# Designing a minibinder against CbiX

Target, the cobalamin biosynthesis protein CbiX from Nitrosomonadales: MASAIILFAHGARDPEWARPFHGILARLQQILPDTPVMVAYLECVQPTLADAVTQLAEEGTTSITLIPMFLARGGHLKEDLPKRLDLIRQQHPELNFNISPAIGEVDAILQNLADWVYQEHQRNKKPA

Starting binder, 64 residues: GDLEFLRASLEEMRRAGATPTELFNFAYYIELFEAASPRSRPRIKGWAEDYLRGFWRRIARRRQ

In silico complex, binder last:
């Protein structure tokens, strides 16, 4: 089974908005060098989710882990993503899709964020 | 300089048989580097170098 990862983000016109996702991508390349990883976007920026899926499928991918890079479940996750996935599945019936929880729903991530916030607060209490 | 190094690395990746996804991802680091302020460039270069290490690790495993 040839698996790949898509980091699915909202998107913005400014390319620096996508910078954190590419920091994640660099780290994943080191620990999973045999697994293709792409960042794909809902709006404003290429590649779209459909474009990313098409490219990975052309490279031989048969299973995709889709990671919604959203802190909160909004209309995008409740309404837009399922509709887009339905269309993509119709175009690629041989692909297996595994949709993770959004990052904001993952306890380990929330714990890391809380730890960082705590440390940042402690840093502000220390002399410069 | 750093931009020349990154561009040369992209061509080396291409010659080594990088996939379209790997070429796309690395080209985007070059784009981020070009657009970044001087203060941000070292971090982006670091990410690009991390990506390269992962890529070359994959290539080395293929040739074994």
């Amino acid at each position: 089974m040839a698996s790949a990862i898509i980091l699915f983000a909202h998107g913005a016109r400014d390319p620096e908005w996508a910078r954190p996702f590419h920091g994640i991508l660099a780290r994943l390349q080191q620990i999973l060098p045999d697994t293709p990883v792409m960042v794909a976007y809902l709006e404003c920026v290429q590649p779209t989710l459909a474009d990313a899926v098409t490219q990975l499928a052309e490279e031989g991918t048969t299973s995709i882990t889709l990671i919604p890079m959203f802190l909160a479940r909004g209309g995008h996750l409740k309404e837009d993503l399922p509709k887009r996935l339905d269309l993509i599945r119709q175009q690629h019936p041989e692909l297996n899709f595994n949709i993770s929880p959004a990052i904001g729903e993952v306890d380990a991530i929330l714990q890391n964020l809380a730890d960082w916030v705590y440390q940042e607060h402690q840093r502000n209490k220390k002399p410069a | 300089g750093d931009l020349e190094f990154l561009r040369a690395s992209l061509e080396e990746m291409r010659r080594a048989g990088a996939t379209p996804t790997e070429l796309f991802n690395f080209a985007y680091y070059i784009e981020l580097f070009e657009a970044a302020s001087p203060r941000s460039r070292p971090r982006i270069k670091g990410w690009a170098e991390d990506y390269l290490r992962g890529f070359w690790r994959r290539i080395a495993r293929r040739r074994q």

The site centred on a helical stretch of CbiX from Pro15 to Gln30. It continued through a loop carrying Pro33 and Asp34 to a strand with Val37 and Met38, and reached Gln55 and Glu59 on another helix. The binder faced it with helices 2 and 3.

All structures and binding effects here were computed, and experiments might show otherwise. Each variant was built on the running best and compared with it.

## 1. Ser40→Asp, Arg41→Gln

In binder helix 3, Ser40 hydrogen-bonded to target Arg19, while Arg41 had no stable contact. Together these changes favored predicted binding, and both were kept. Asp40 lay against target Arg19 and formed a salt bridge with it, despite the nearby negative charge of target Glu16. Gln41 found no partner, so the new charge pair was the likelier cause.

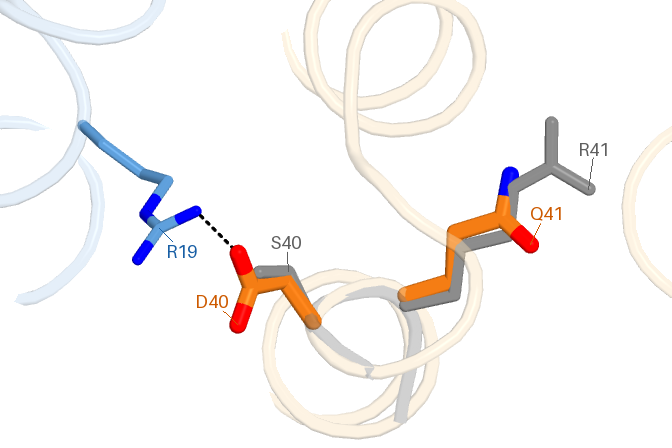
Ser40→Asp and Arg41→Gln beside target Arg19, with old side chains gray, new ones orange and the target blue. The close-ups each come from a single predicted structure, whose polar contacts are dashed; some don't hold up in repeat predictions, and the text doesn't count them.

## 2. Phe24→Leu, Tyr28→Met, Ile44→Val, Trp47→Asp

In helix 2, Phe24 touched target Met38 and Pro47, and Tyr28 touched target Ala18 and His22. In helix 3, Ile44 met target Arg19, and Trp47 covered target Arg19, Gly23 and Ala26. With all four changes, the binder was predicted to be a tighter partner and became the running best.

Met28 still met target His22 and Val44 target Arg19, but Leu24 and Asp47 only grazed the surface. Binder Ala35 now reached target Pro15, and binder Tyr51 reached target Ala26. Smaller side chains may have let the helices settle closer.

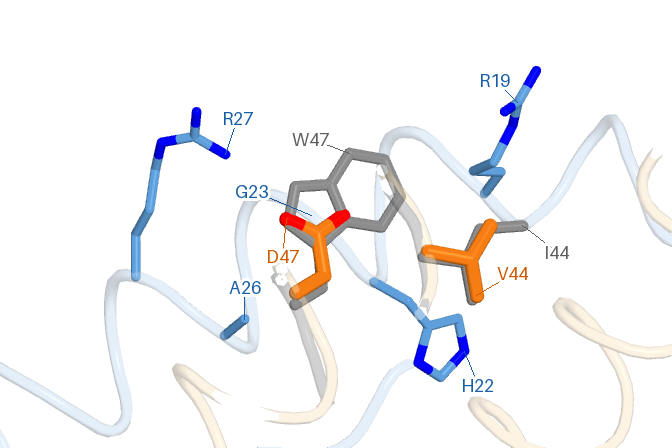
Trp47→Asp and Ile44→Val with target Arg19, His22, Gly23, Ala26 and Arg27.

## 3. Pro20→Phe, Leu24→Met, Ala35→Val, Asp47→Glu

Along helix 2, Pro20 rested on target Glu59 and Ala35 on target Pro15; Leu24 and Asp47 made only glancing contacts. The changes appeared to impair modelled binding severely and were dropped. Glu47 gained salt bridges to target Arg19 and Arg27, but binder Thr21 lost its hydrogen bond to target Gln55. Phe20 now leaned on that glutamine, so its bulk may have disturbed the bond.

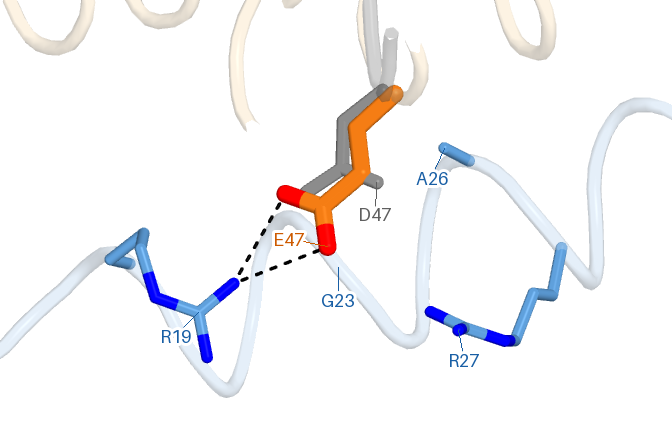
Asp47→Glu with target Arg19, Gly23, Ala26 and Arg27.

## 4. Thr21→Asp, Asn25→Ile, Tyr29→His, Asp50→Tyr

In helix 2, Thr21 hydrogen-bonded to target Gln55 and Glu59, Asn25 to the backbone of target Val37, and Tyr29 to that of target His22 and Ala26. Asp50, in helix 3, touched target Gln30. The variant behaved as a badly compromised binder in the predictions and was discarded. It could not be placed reliably, leaving its contacts unknown. Plausibly Asp21 repelled target Glu59, while isoleucine could not supply asparagine's hydrogen bond.

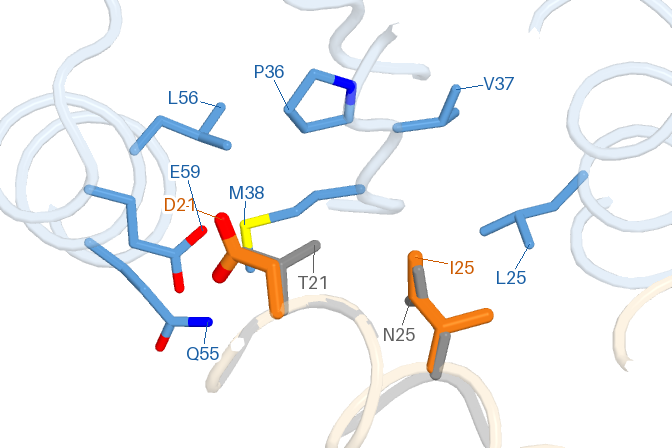
Thr21→Asp and Asn25→Ile laid onto the earlier design's pose, near target Val37, Met38, Gln55 and Glu59.

## 5. Thr19→Ile, Tyr51→Phe

Thr19, in a binder loop, brushed target Glu59, and Tyr51 in helix 3 lay across target Leu25, Ala26 and Gln29. With these changes, predicted binding went down, and neither was kept. Phe51 retained the same neighbours, Ile19 reached target Pro36, and binder Asp47 paired with target Arg27. These contacts did not explain the loss.

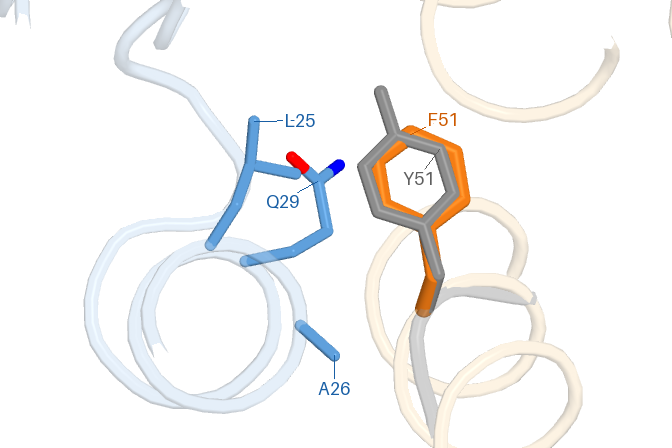
Tyr51→Phe with target Leu25, Ala26 and Gln29.

## 6. Met28→Ser, Leu32→Gln, Asp40→Ser, Asp50→Asn

Met28 touched target His22, and its helix 2 neighbour Leu32 spanned target Pro15, Arg19 and His22. Asp40 paired with target Arg19, and Asp50 met target Gln30. The set disfavored computed binding and was dropped. Ser28 hardly reached target His22, and Gln32 kept only that contact. Ser40 hydrogen-bonded to target Arg19, and Asn50's backbone to target Gln30. Those bonds probably could not repay the lost nonpolar packing and salt bridge.

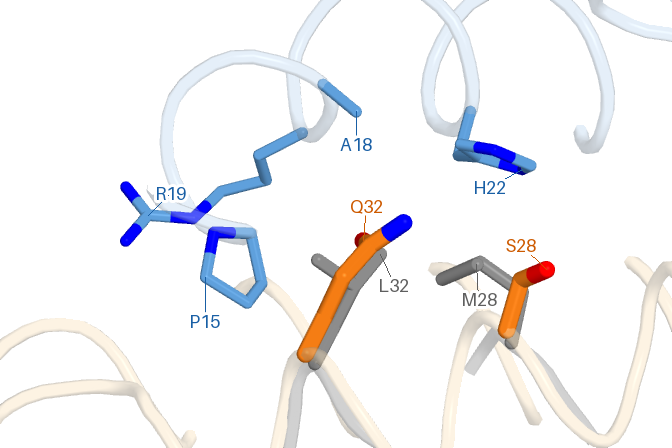
Leu32→Gln and Met28→Ser with target Pro15, Ala18, Arg19 and His22.

## 7. Leu24→Phe, Arg61→Lys

Leu24 grazed target Met38 and Gln55, while Arg61, late in helix 3, formed a salt bridge with target Asp34. The altered binder was predicted to be a looser partner and was set aside. Lys61 kept the bridge and Phe24 reached target Pro47, but packing against target Leu25, Ala26 and Gln30 thinned. The restored ring may have shifted the binder along the target helix.

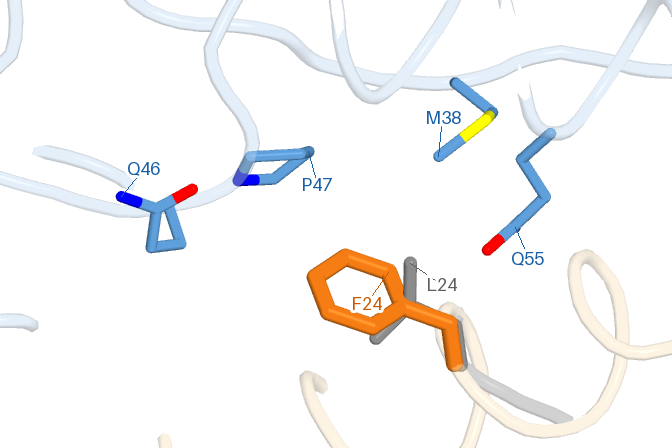
Leu24→Phe with target Met38, Gln46, Pro47 and Gln55.

## 8. Met28→Ile, Asp40→Asn, Asp47→Glu, Tyr51→Gly

Met28 touched target His22, Asp40 paired with target Arg19, Asp47 skimmed the target helix, and Tyr51 covered target Leu25, Ala26 and Gln29. The changes appeared to impair predicted binding greatly and were discarded. No dependable binding arrangement emerged. Removing both the charge at position 40 and the whole side chain at 51 was a plausible cause, particularly as glycine also destabilizes helices.

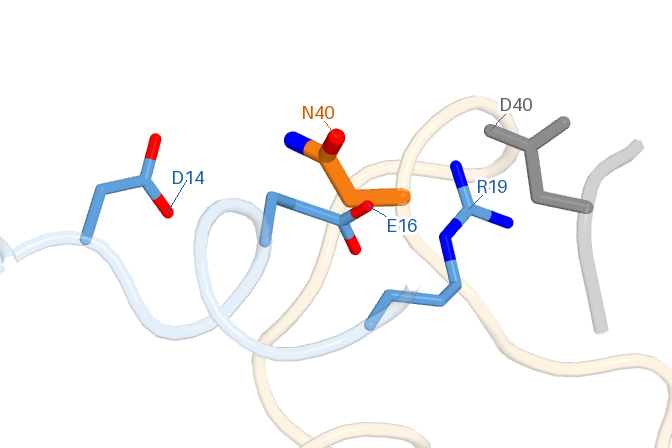
Asp40→Asn laid onto the earlier design's pose, near target Asp14, Glu16 and Arg19.

## 9. Ala36→Gln, Gly54→Ile

Ala36, in the loop between helices 2 and 3, brushed target Glu16. Gly54 in helix 3 just reached target Gln29, Gln30 and Pro33. The variant was modelled as a much poorer binder and was not kept. Gln36 hydrogen-bonded to target Glu16 and pressed on target Arg19, while Ile54 firmed up glycine's faint contacts. However, binder Asp40 lost its salt bridge, suggesting that the added bulk displaced something more valuable than it supplied.

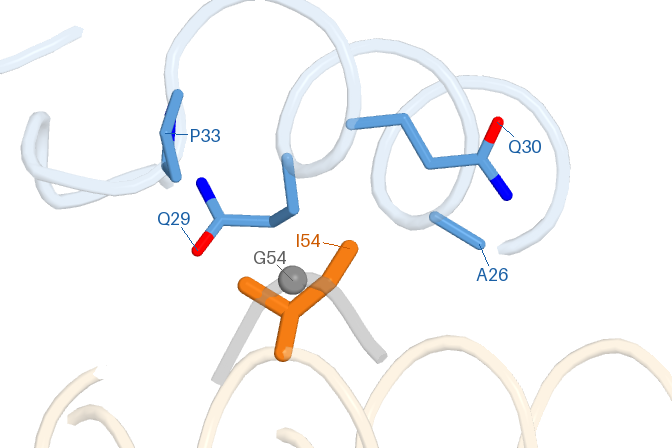
Gly54→Ile with target Ala26, Gln29, Gln30 and Pro33.

## 10. Arg57→Asp, Arg58→Tyr

In helix 3, Arg57 hydrogen-bonded to the backbone of target Gln30, and Arg58 lay on target Pro33 and Asp34. Expected binding fell sharply with these changes, so both arginines stayed. Tyr58 preserved the packing, but Asp57 lost steady contact, and binder Arg61 lost its bridge to target Asp34. Aspartate cannot donate arginine's hydrogen bond, and its charge probably suited this acidic loop poorly.

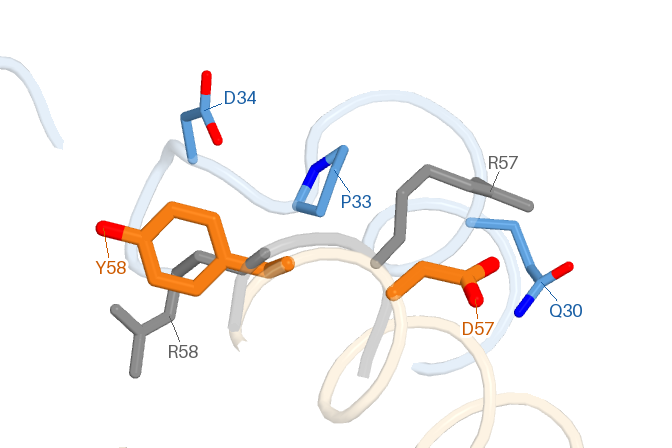
Arg58→Tyr and Arg57→Asp with target Gln30, Pro33 and Asp34.

## 11. Asp40→Trp, Tyr51→Leu

Asp40 held target Arg19, and Tyr51 covered target Leu25, Ala26 and Gln29. The pair of changes strongly disfavored predicted binding and was dropped. Trp40 touched the arginine without a salt bridge, Leu51 missed target Ala26, and binder Arg57 and Arg58 both lost contacts. Hydrophobicity alone seemed a poor substitute for matching charge and shape.

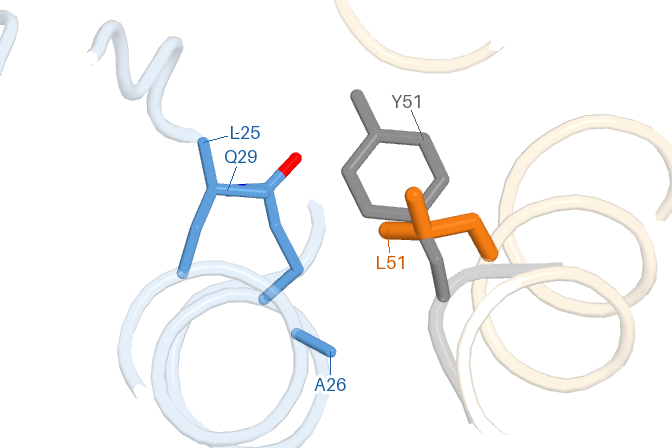
Tyr51→Leu with target Leu25, Ala26 and Gln29.

## 12. Asp47→Met, Arg61→His

Asp47 skimmed target Gly23, Ala26 and Arg27, and Arg61 paired with target Asp34. This binder was computed to be a far looser partner and was set aside. Met47 settled on target Gly23, but His61 had no lasting contact, and binder Arg57 lost its hydrogen bond. Histidine, shorter and mostly uncharged, probably could not secure this end of helix 3.

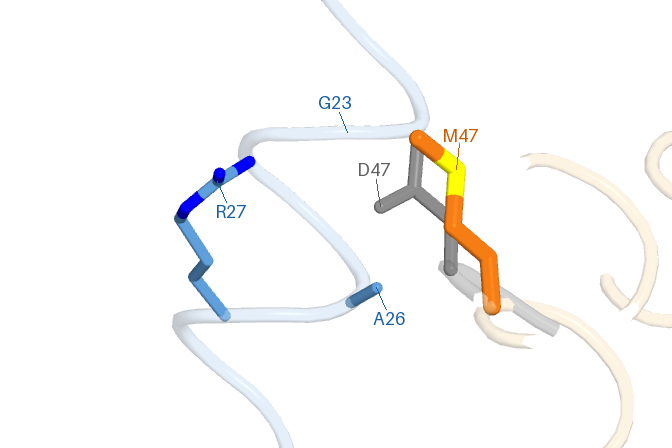
Asp47→Met with target Gly23, Ala26 and Arg27.

## 13. Ala36→Val, Asp47→Pro

Ala36 lightly touched target Glu16, as Asp47 did target Gly23, Ala26 and Arg27. The changes appeared to damage modelled binding heavily and were discarded. Val36 pressed against target Glu16 and Pro47 remained marginal, while binder Leu32 and Asp40 both let go of target Arg19. Proline may have distorted helix 3, or a larger residue at 36 may have disrupted the salt bridge, echoing variant 9.

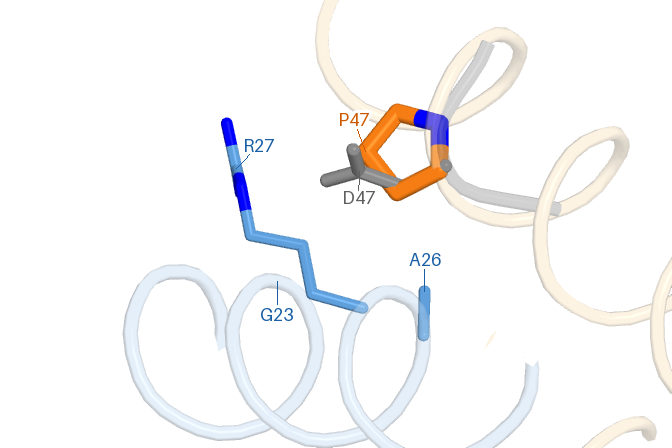
Asp47→Pro with target Gly23, Ala26 and Arg27.

## 14. Met28→Gln, Arg39→Glu, Asp47→Trp, Arg62→Ala

Met28 touched target His22 and Asp47 grazed the target helix; neither loop residue Arg39 nor Arg62 in helix 3 had a stable partner. In the predictions, the variant behaved much like the running best, which stayed in place. Gln28 added a hydrogen bond to target His22, and Trp47 covered target Arg19, Gly23 and Ala26, while binder Tyr51 lost that alanine. Gains and losses may have cancelled.

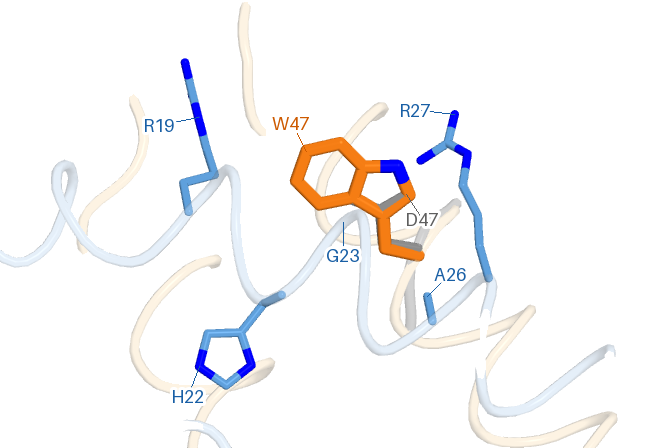
Asp47→Trp with target Arg19, His22, Gly23, Ala26 and Arg27.

## 15. Tyr29→Leu, Asp50→Leu

Tyr29 lay against target His22 and Leu25 and hydrogen-bonded to the target backbone, while Asp50 touched target Gln30. With both leucines, predicted binding went up, and this variant became the running best. Leu29 only brushed target His22, but Leu50 spread over target Ala26, Arg27 and Gln30, with a backbone hydrogen bond to the last. Binder Asp47 also gained a salt bridge to target Arg27. Leucine suits alanine and the carbon stems of long polar side chains, so this packing plausibly outweighed the tyrosine's lost contacts.

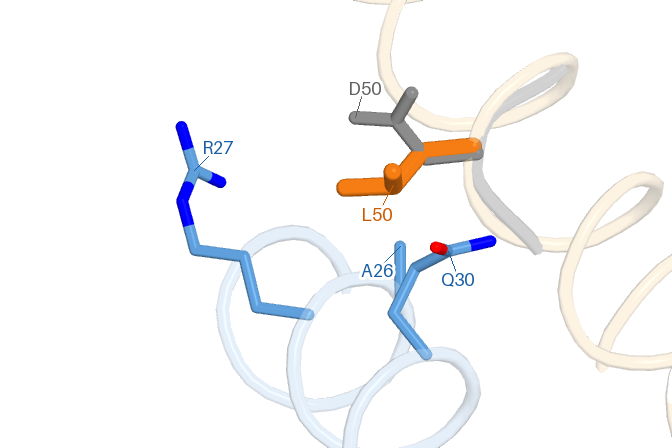
Asp50→Leu with target Ala26, Arg27 and Gln30.

## 16. Glu22→Asp, Ala35→Gly, Ala36→Gln, Asp40→Lys

Glu22 in helix 2 grazed target Gln29, Ala35 rested on target Pro15, Ala36 brushed target Glu16, and Asp40 paired with target Arg19. The changes strongly disfavored computed binding and were dropped. Asp22 and Gln36 made only faint contacts, Gly35 lost the proline, and Lys40 merely skimmed target Glu16. Reversing the charge opposite target Arg19 was the likeliest cause.

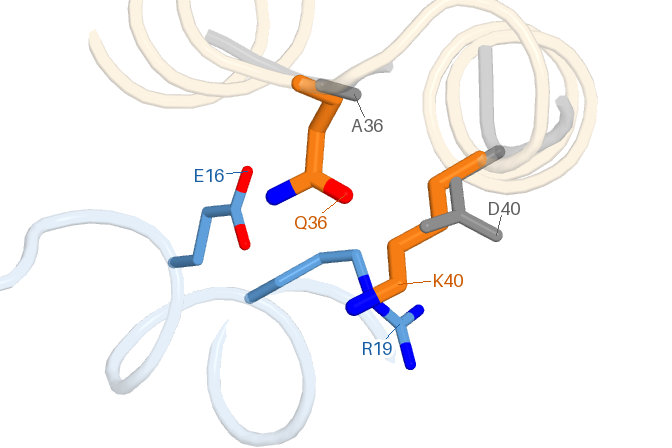
Asp40→Lys and Ala36→Gln with target Glu16 and Arg19.

## The resulting design

Variant 15 was the best overall, combining its own changes with those of variants 1 and 2. It was predicted to bind far better than the start, with a confidently modelled interface.

Final binder: GDLEFLRASLEEMRRAGATPTELLNFAMLIELFEAASPRDQPRVKGDAELYLRGFWRRIARRRQ

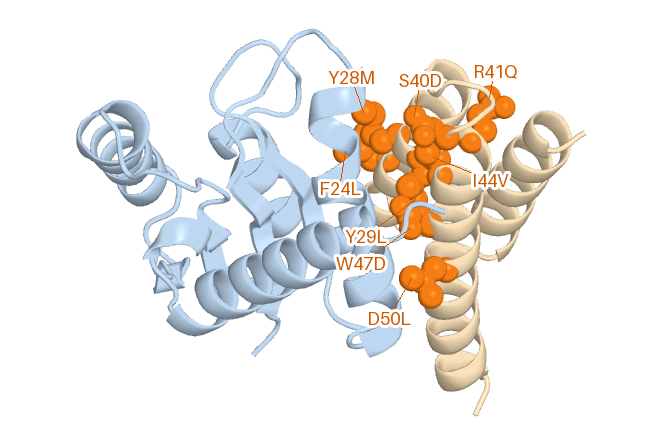
The final complex, with the target pale blue, the binder pale orange and side chains that differ from the start as orange spheres.

## What CbiX wants from a binder

Changes always came in groups, so preferences at single positions remain inferences. The predictions favored complementary charges: binder Asp40 opposite target Arg19, and binder Arg61 opposite target Asp34, supported by binder Arg57 and Arg58. Every variant that lost either salt bridge fared worse.

Along the target helix, they favored nonpolar packing from binder Leu32, Ala35, Val44 and Leu50, with tyrosine at 51. Binder positions 28 and 47 allowed some variety, as Met with Asp and Gln with Trp fared alike. Small, neutral polar side chains at binder Thr21 and Asn25 supplied hydrogen bonds to target Gln55, Glu59 and Val37.

The predictions argued against extra bulk at binder positions 20, 24, 36 and 54, acids at 21 and 57, and introducing proline or glycine into the contacting helices. New contacts seldom compensated for disturbing the established ones.